# Side-chain changes in a minibinder against CBR-GLRX-22

The binder covers a surface of the Caenorhabditis protein CBR-GLRX-22 made of two loops and the helices beside them. One loop leads into a Cys-Gly-Tyr-Cys motif, and the other carries an Arg-Thr-Val-Pro stretch. All structures and binding outcomes here are computed, and none was measured.

Target sequence: MGGASSTPPKPTLSEHSKKIAEEVKEHAVVLYTKDGCGYCVKAKNELYEDGIHYTEKNLNTVAKVFPDPQEYIKGLMDLTRQRTVPQIFICGKFVGGYTELNALRPNLAKILETCSVDHGETLRREFTSKI

Starting binder, 71 residues: GLLEEILEKSKTEDAKEFKAYIREVIKNQGIQLTGDEKKFFSKYLAEMLEDGGMLEEDFNRAYDILARHLQ

Computed backbone of the complex, before any changes:
């Protein structure tokens, strides 16, 4: 019997986690990937086929610029509470991996129309008074 | 249910704890893995501890195997 469901305490977010949370707000679609990741390739192919621009952050590459590469990766995983790649952010919000991106695919272009407003505070102020 | 618990723990426990949890699930539920399934799980559990990240496709395959046995 699988006993009572118990959840360990949420991890304390590191400085890496906080920086990642801010960085993903700078782009409409951000993918964290790694080498040898088939679902990462699928995610990128679907975005390309649909004409959706994305920013890729390959963990094998981006973590190398830090003296503490594994702490950077842990910072991402603590932020999202997911250990798998790809990890996908849309409009600054974590949506999951390839499975979740594929499920959003029919509506993603419309969802992304709202991202421009969320990322451009100056533009948002101009447009709210007109619409 | 047990499958929901597996999903939740995959998100909340560190890799060492989750690996131990999966081994206990297989043991306590009497799951008899096939030869190919054993090879896959041996690789999957080792992968879980090597990097900071697992492949989503490998987690999905591990989950599907467990789901088939737990039905």
């Amino acid at each position: 019997m699988g006993g009572a469901s118990s959840t360990p305490p949420k991890p304390t977010l590191s400085e890496h986690s906080k920086k990642i949370a801010e960085e993903v707000k700078e782009h409409a679609v951000v993918l964290y990937t790694k080498d040898g990741c088939g679902y990462c390739v699928k995610a990128k192919n679907e975005l390309y086929e649909d004409g959706i621009h994305y920013t890729e952050k390959n963990l094998n590459t981006v973590a190398k610029v830090f003296p503490d590469p594994q702490e950077y990766i842990k910072g991402l995983m603590d932020l999202t509470r997911q250990r798998t790649v790809p990890q996908i952010f849309i409009c600054g919000k974590f949506v999951g991996g390839y499975t979740e991106l594929n499920a959003l695919r029919p509506n993603l272009a419309k969802i992304l129309e709202t991202c421009s407003v969320d990322h451009g505070e100056t533009l948002r102020r101009e447009f709210t008074s007109k619409i | 249910g047990l499958l929901e618990e597996i999903l939740e723990k995959s998100k909340t426990e560190d890799a060492k704890e989750f690996k131990a949890y999966i081994r206990e699930v297989i043991k306590n539920q009497g799951i008899q893995l096939t030869g190919d399934e054993k090879k896959f799980f041996s690789k999957y559990l080792a992968e879980m501890l090597e990097d900071g990240g697992m492949l989503e496709e490998d987690f999905n395959r591990a989950y599907d195997i467990l789901a088939r046995h737990l039905q």

The binder meets this surface mainly through the loop before helix 4 and the start of that helix. Its Met54 and Glu56 pair backbone to backbone with target Val85, and Met54 also pairs with target Arg83. Each mutant is made from, and compared with, the best design so far, called the template. Residues belong to the binder unless marked as the target's.

## Ala20Glu and Leu55His

With Ala20Glu and Leu55His, predicted affinity falls. Leu55, in the binding loop, rests against target Lys34 and Cys37; histidine keeps the cysteine but trades the lysine for target Gly36. Position 20, in helix 2, has no stable contact either way, though it could still share in the loss.

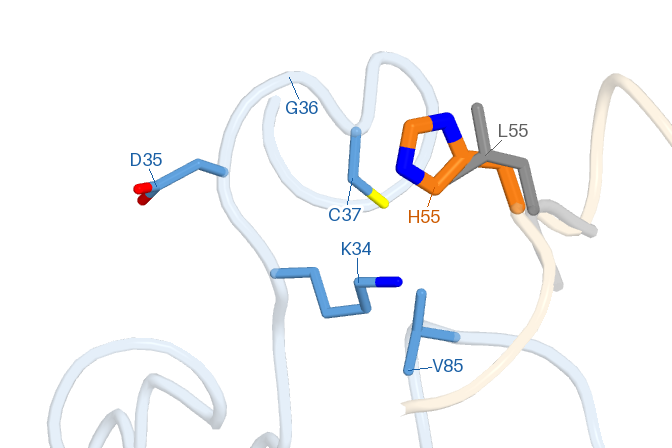
Leu55His near target Lys34, Gly36 and Cys37, with the old side chain gray, the new one orange and target residues blue. These views use one predicted model apiece and draw its polar contacts as dashes; the text counts only contacts that most of the models share.

## Lys11Glu, Ala15Lys and Asn60Gln

The mutant with Lys11Glu, Ala15Lys and Asn60Gln scores far below the template. The original residues only graze the target: Lys11 at target Arg81 and Arg83, Ala15 at target Arg83, and Asn60 at target Tyr39 and Thr99. The mutant cannot be placed reliably, and such light contacts do not explain why.

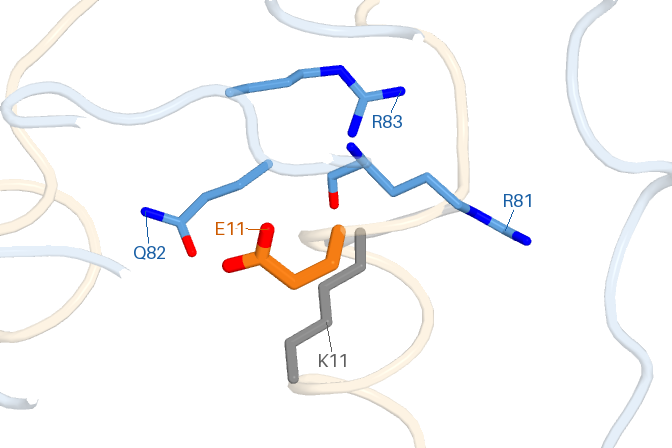
Lys11Glu beside target Arg81, Gln82 and Arg83, with the mutant laid onto the template's pose.

## Tyr44Phe, Gly53Leu and Leu55Tyr

Together, Tyr44Phe, Gly53Leu and Leu55Tyr are expected to enhance affinity. Gly53 offers only a backbone hydrogen bond to target Lys34, whereas leucine lies against target Lys34, Ile73, Met77, Arg83 and Val85. Tyr55 keeps the contact with target Cys37, adds target Gly36 and Val85, and hydrogen-bonds to the backbone of target Asp35. Position 44, in helix 3, makes no lasting contact.

Elsewhere, Lys11 gains a backbone hydrogen bond to target Arg83, Met54 loses its packing there, and Asp51 reaches target Ile73. Covering nonpolar surface and anchoring the tyrosine are plausible sources of the gain, although neither is isolated. This mutant becomes the template.

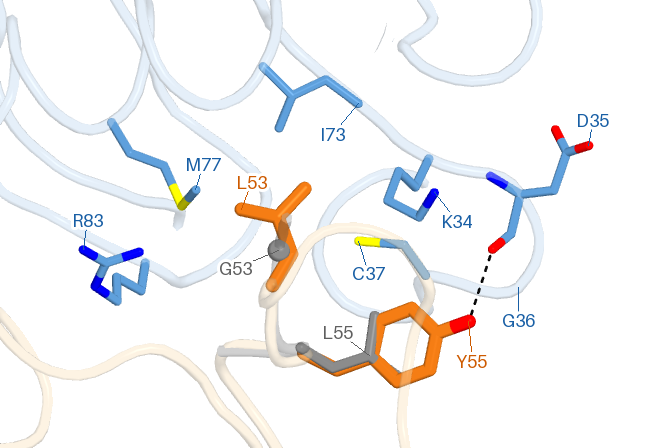
Gly53Leu and Leu55Tyr among target Lys34, Asp35, Cys37, Ile73 and Met77.

## Lys11Arg and Thr34Ser

Lys11Arg and Thr34Ser raise predicted affinity. In helix 1, the backbone hydrogen bond from Lys11 to target Arg83 gives way to glancing contacts with target Arg81, Gln82 and Arg83. The binder's loop position 34 has no steady partner before or after. The contacts do not account for the gain, but both changes are carried forward.

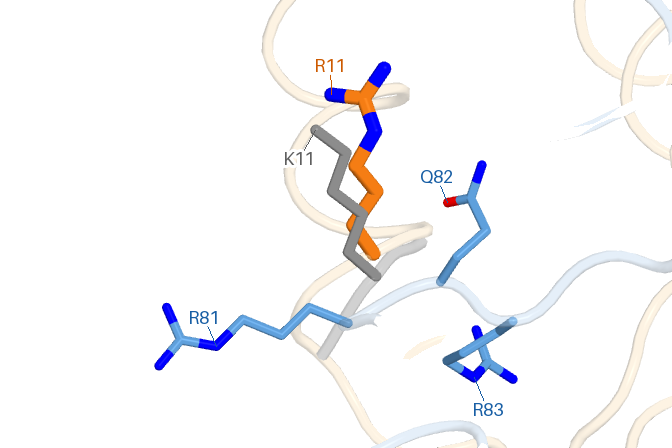
Lys11Arg next to target Arg81, Gln82 and Arg83.

## Ala15Gln and Glu56Leu

The pair Ala15Gln and Glu56Leu is predicted to be strongly deleterious. Ala15 merely brushes target Arg83, but Glu56, in helix 4, lies against target Tyr39, Gly97 and Tyr98. It also hydrogen-bonds to the backbone of target Tyr98 and Thr99 and to that threonine's side chain.

These last two residues begin a helix, where free backbone NH groups and the helix dipole suit a carboxylate. Leucine cannot accept those bonds, which may be why the mutant has no dependable binding pose.

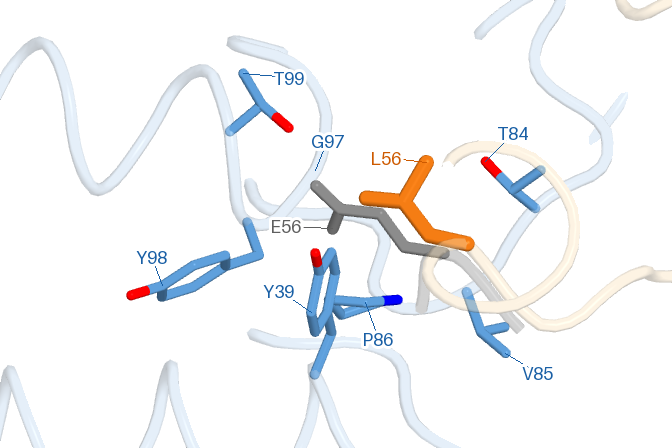
Glu56Leu with target Tyr39, Val85, Tyr98 and Thr99.

## Glu13Ala and Leu45Phe

With Glu13Ala and Leu45Phe, the design scores above the template. Loop residue Glu13 only skims target Arg83 in the template, while Ala13 makes a backbone hydrogen bond to it, as Glu13 does in the starting design. Position 45, in helix 3, has no stable target contact, so any effect there is presumably through the binder's fold. Their contributions cannot be separated, and both join the template.

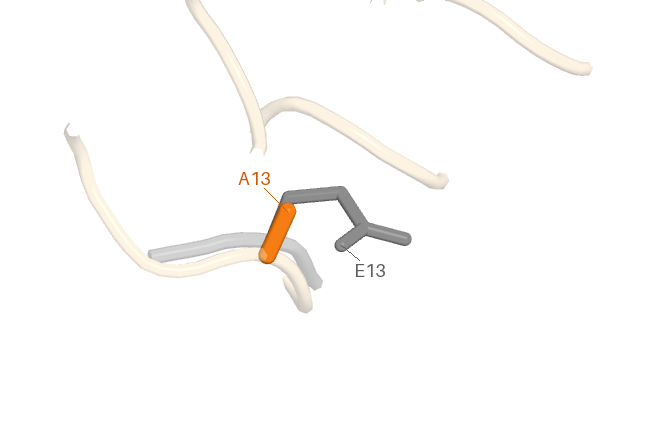
Glu13Ala, with no target residue close enough to be drawn.

## Arg11Leu and Tyr55Val

After Arg11Leu and Tyr55Val, predicted affinity falls sharply. Position 11 keeps the same faint contacts. Val55 still touches target Lys34 and Cys37, but lacks the tyrosine's packing on target Gly36 and Val85 and its hydrogen bond to target Asp35. The short side chain is the likelier cause, and new bonds from Glu57 to the backbone of target Gly38 and Tyr39 do not compensate.

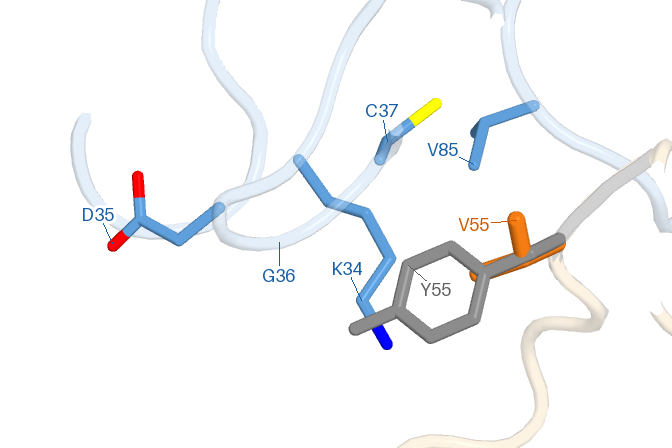
Tyr55Val beside target Lys34, Asp35, Gly36, Cys37 and Val85.

## Arg11Phe, Leu53Tyr and Glu56Ile

Combining Arg11Phe, Leu53Tyr and Glu56Ile is expected to reduce affinity greatly. No trustworthy pose emerges, so only the old contacts offer clues. Arg11 is peripheral, Leu53 sits on target Ile73, Met77 and Val85, and Glu56 makes side-chain hydrogen bonds that isoleucine cannot. Losing the carboxylate is a reasonable suspect, though a bulkier residue 53 could contribute.

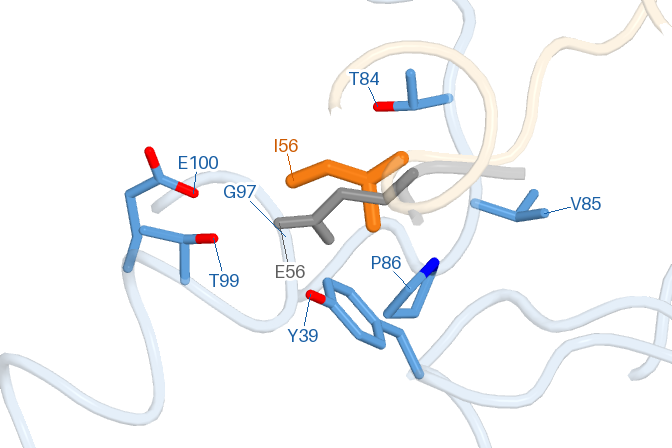
Glu56Ile near target Tyr39, Val85 and Thr99, with the mutant laid onto the template's pose.

## Ser10Gln, Phe18Gln and Gly52Leu

Ser10Gln, Phe18Gln and Gly52Leu give a mutant that scores far below the template. All three original residues meet target Arg83, Ser10 and Gly52 through backbone hydrogen bonds and Phe18 only lightly. The mutant's placement is uncertain. Leucine may disallow a loop shape open to glycine, or losing the ring at 18 may loosen the binder's core.

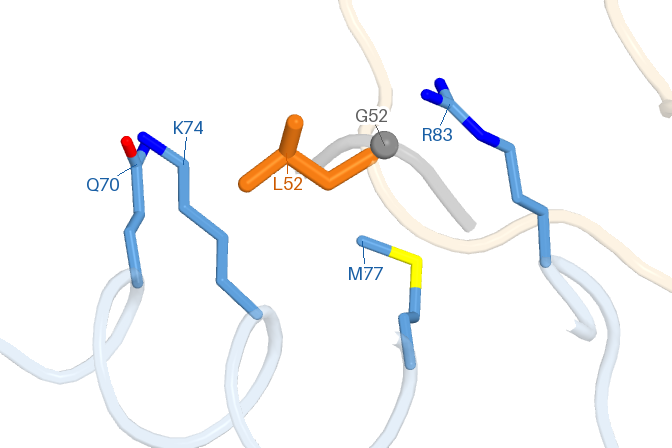
Gly52Leu with target Gln70, Lys74, Met77 and Arg83.

## Val25Phe and Met54Tyr

Val25Phe with Met54Tyr is predicted to be highly deleterious. Tyr54 preserves methionine's backbone pairing and its packing against target Arg83 and Thr84, and Leu53 gains a contact with that arginine. Position 25, in helix 2, has no steady target partner in either form. The contacts leave this loss unexplained.

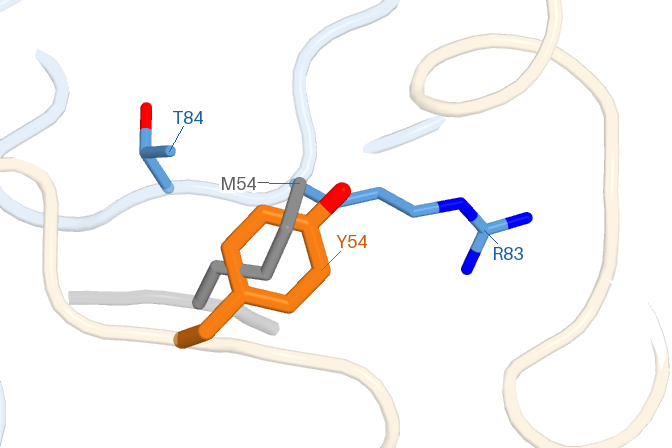
Met54Tyr against target Arg83 and Thr84.

## Ala13Leu and Glu56Arg

Ala13Leu and Glu56Arg lower predicted affinity. Leu13 retains the backbone bond to target Arg83. Arg56 keeps the pairing with target Val85 and forms a salt bridge with target Glu100, which is a like-charged neighbor for Glu56. However, the hydrogen bonds to target Tyr98 and Thr99 disappear. Capping that helix seems to be worth more than matching the nearby charge.

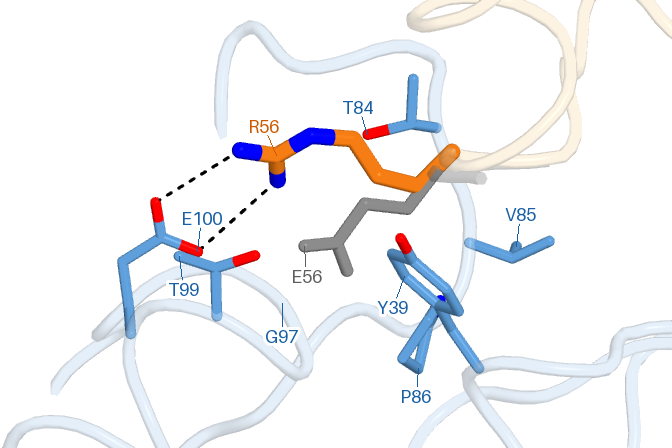
Glu56Arg among target Tyr39, Thr84, Thr99 and Glu100.

## Met54Tyr and Tyr55Ser

When Met54Tyr is paired with Tyr55Ser, predicted affinity falls steeply. Tyr54 again keeps methionine's contacts. Ser55 loses the ring's packing and the bond to target Asp35, and just grazes target Cys37, Thr84 and Val85. A hydroxyl on so short a side chain probably lacks the reach, although Met54Tyr may also be costly.

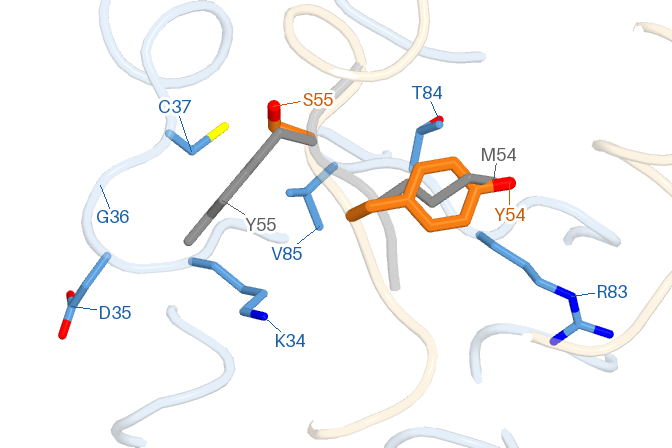
Met54Tyr and Tyr55Ser with target Asp35, Cys37, Arg83, Thr84 and Val85.

## Phe18Leu and Leu53Glu

Phe18Leu and Leu53Glu are expected to reduce affinity substantially. Glu53 forms a salt bridge with target Lys34 and still touches target Met77, but gives up target Ile73 and Val85. A charge appears to be a poor substitute for leucine on this nonpolar patch. Leu18 also loses a faint contact with target Arg83 and could alter the binder's internal packing.

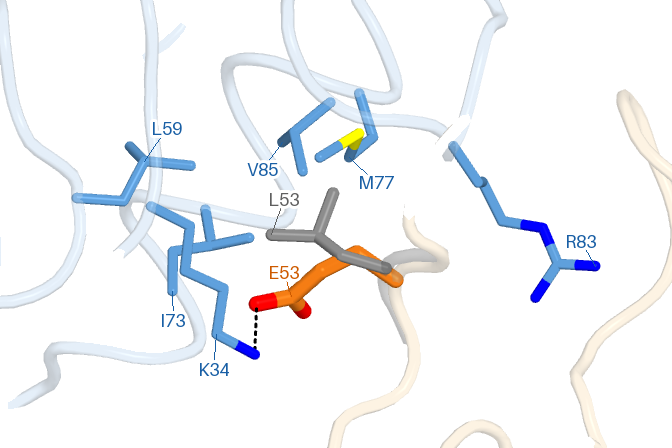
Leu53Glu among target Lys34, Ile73, Met77 and Val85.

## Ala15Ser and Phe59Asp

The mutant carrying Ala15Ser and Phe59Asp scores below the template. Position 15 remains in slight contact with target Arg83. In helix 4, Phe59 lies on target Thr84, while aspartate instead forms a salt bridge with target Arg83. Phe18, Asp51 and Leu53 gain contacts, but Met54 loses its packing and Tyr55 leaves target Lys34. The phenyl ring may help seat the binding loop in a way the ion pair cannot.

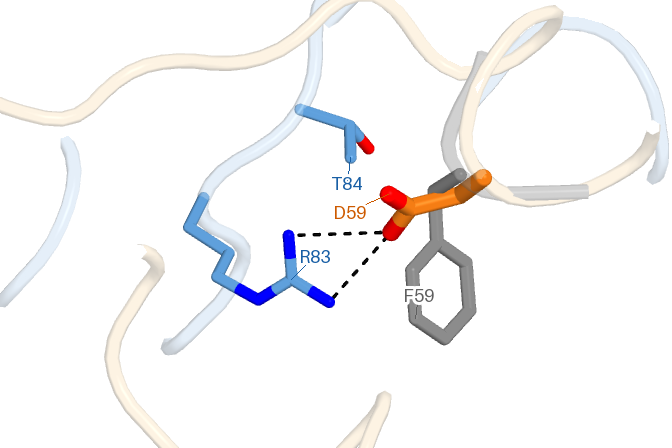
Phe59Asp beside target Arg83 and Thr84.

## Asp51Gln and Gly52Arg

For Asp51Gln and Gly52Arg, the predicted effect is strongly deleterious. At the end of helix 3, Asp51 forms a salt bridge with target Lys34, whereas glutamine finds no stable partner. Arg52 loses glycine's backbone bond to target Arg83. Packing on target Arg83 and Thr84 also passes from Met54 to Leu53, suggesting that the loop shifts.

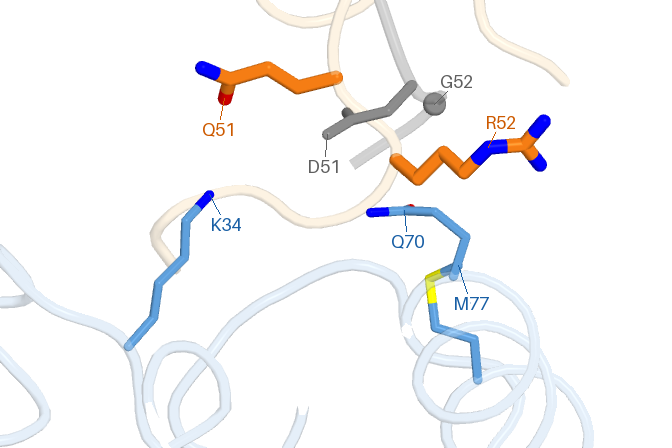
Asp51Gln and Gly52Arg near target Lys34, Gln70 and Met77, with the template laid onto the mutant's pose.

## Arg11Asp and Glu56Phe

Arg11Asp and Glu56Phe bring a large fall in predicted affinity. Position 11 stays at the fringe of the interface. Phe56 rests on target Tyr39 and Thr84 and keeps the backbone pairing, but makes no bonds to target Tyr98 or Thr99. As with the other replacements at 56, the missing carboxylate is the likely cause.

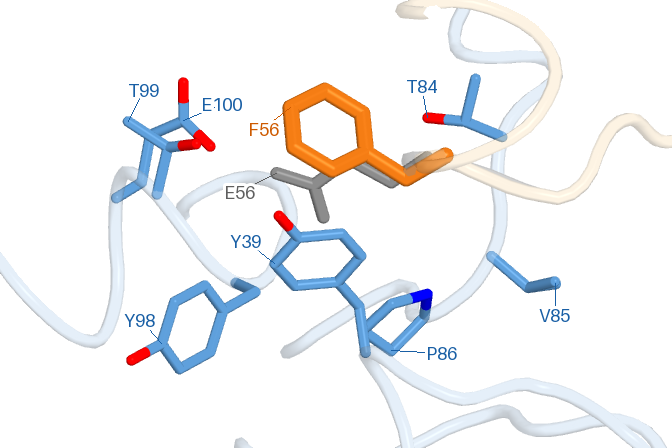
Glu56Phe with target Tyr39, Thr84, Tyr98 and Thr99.

## Asp51Glu and Glu57Gln

With Asp51Glu and Glu57Gln, the design scores far below the template. Glu51 keeps the salt bridge to target Lys34 and adds packing against it, while Gln57, in helix 4, lies on target Tyr39 as the glutamate does. The mutant has a longer acid at 51 and less negative charge, but its contacts give no clear reason for the drop.

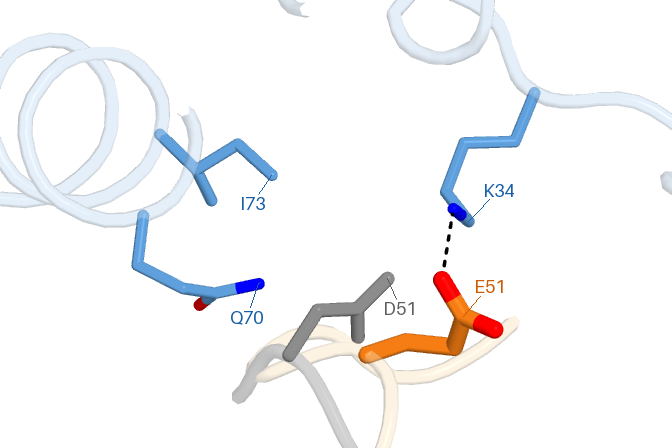
Asp51Glu beside target Lys34, Gln70 and Ile73.

## Asp14Glu and Tyr55Ser

Asp14Glu plus Tyr55Ser is expected to reduce affinity markedly. Loop residue Asp14 hardly meets target Arg83, whereas Tyr55 covers the target loop from Lys34 to Cys37. The mutant has no reliable pose to inspect, but loss of the tyrosine would fit the other results with small residues at 55.

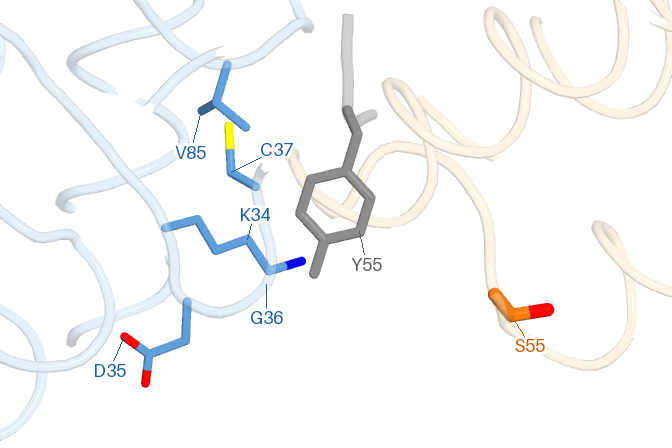
Tyr55Ser near target Lys34, Asp35 and Cys37, with the mutant laid onto the template's pose.

## The final design and what the target favors

The best design carries Lys11Arg, Glu13Ala, Thr34Ser, Tyr44Phe, Leu45Phe, Gly53Leu and Leu55Tyr. Its predicted affinity is far above the starting design's, and its interface is modelled with confidence.

Final sequence: GLLEEILEKSRTADAKEFKAYIREVIKNQGIQLSGDEKKFFSKFFAEMLEDGLMYEEDFNRAYDILARHLQ

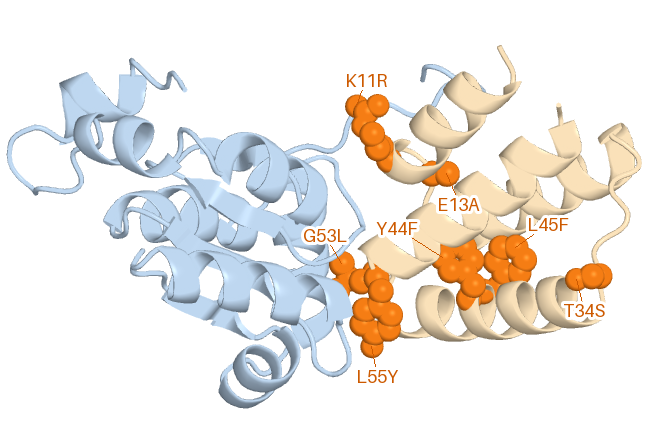
The final complex, with the target pale blue, the binder pale orange and side chains that differ from the start as orange spheres.

Every mutant combines changes, so preferences at single positions are inferences. The predictions favor an interface carried by binder residues 51 to 57 and Phe59, with the backbones of 54 and 56 paired to the target loop. The backbones of Ser10, Ala13 and Gly52 also hold target Arg83.

The favored side chains are a hydrophobic leucine at 53 for target Ile73, Met77 and Val85, a tyrosine at 55 long enough to cover target Cys37 and reach target Asp35, and a glutamate at 56 to cap the target helix at Tyr98 and Thr99. Around them, the predictions support keeping the short acid Asp51, flexible Gly52, nonpolar Met54 and Phe59, and Glu57.

They disfavor small residues at 55, hydrophobic or positive residues at 56, and bulky residues at 52. They also argue against giving up packing or helix capping for a salt bridge, since the mutants that gain one at 53, 56 or 59 all lose predicted affinity.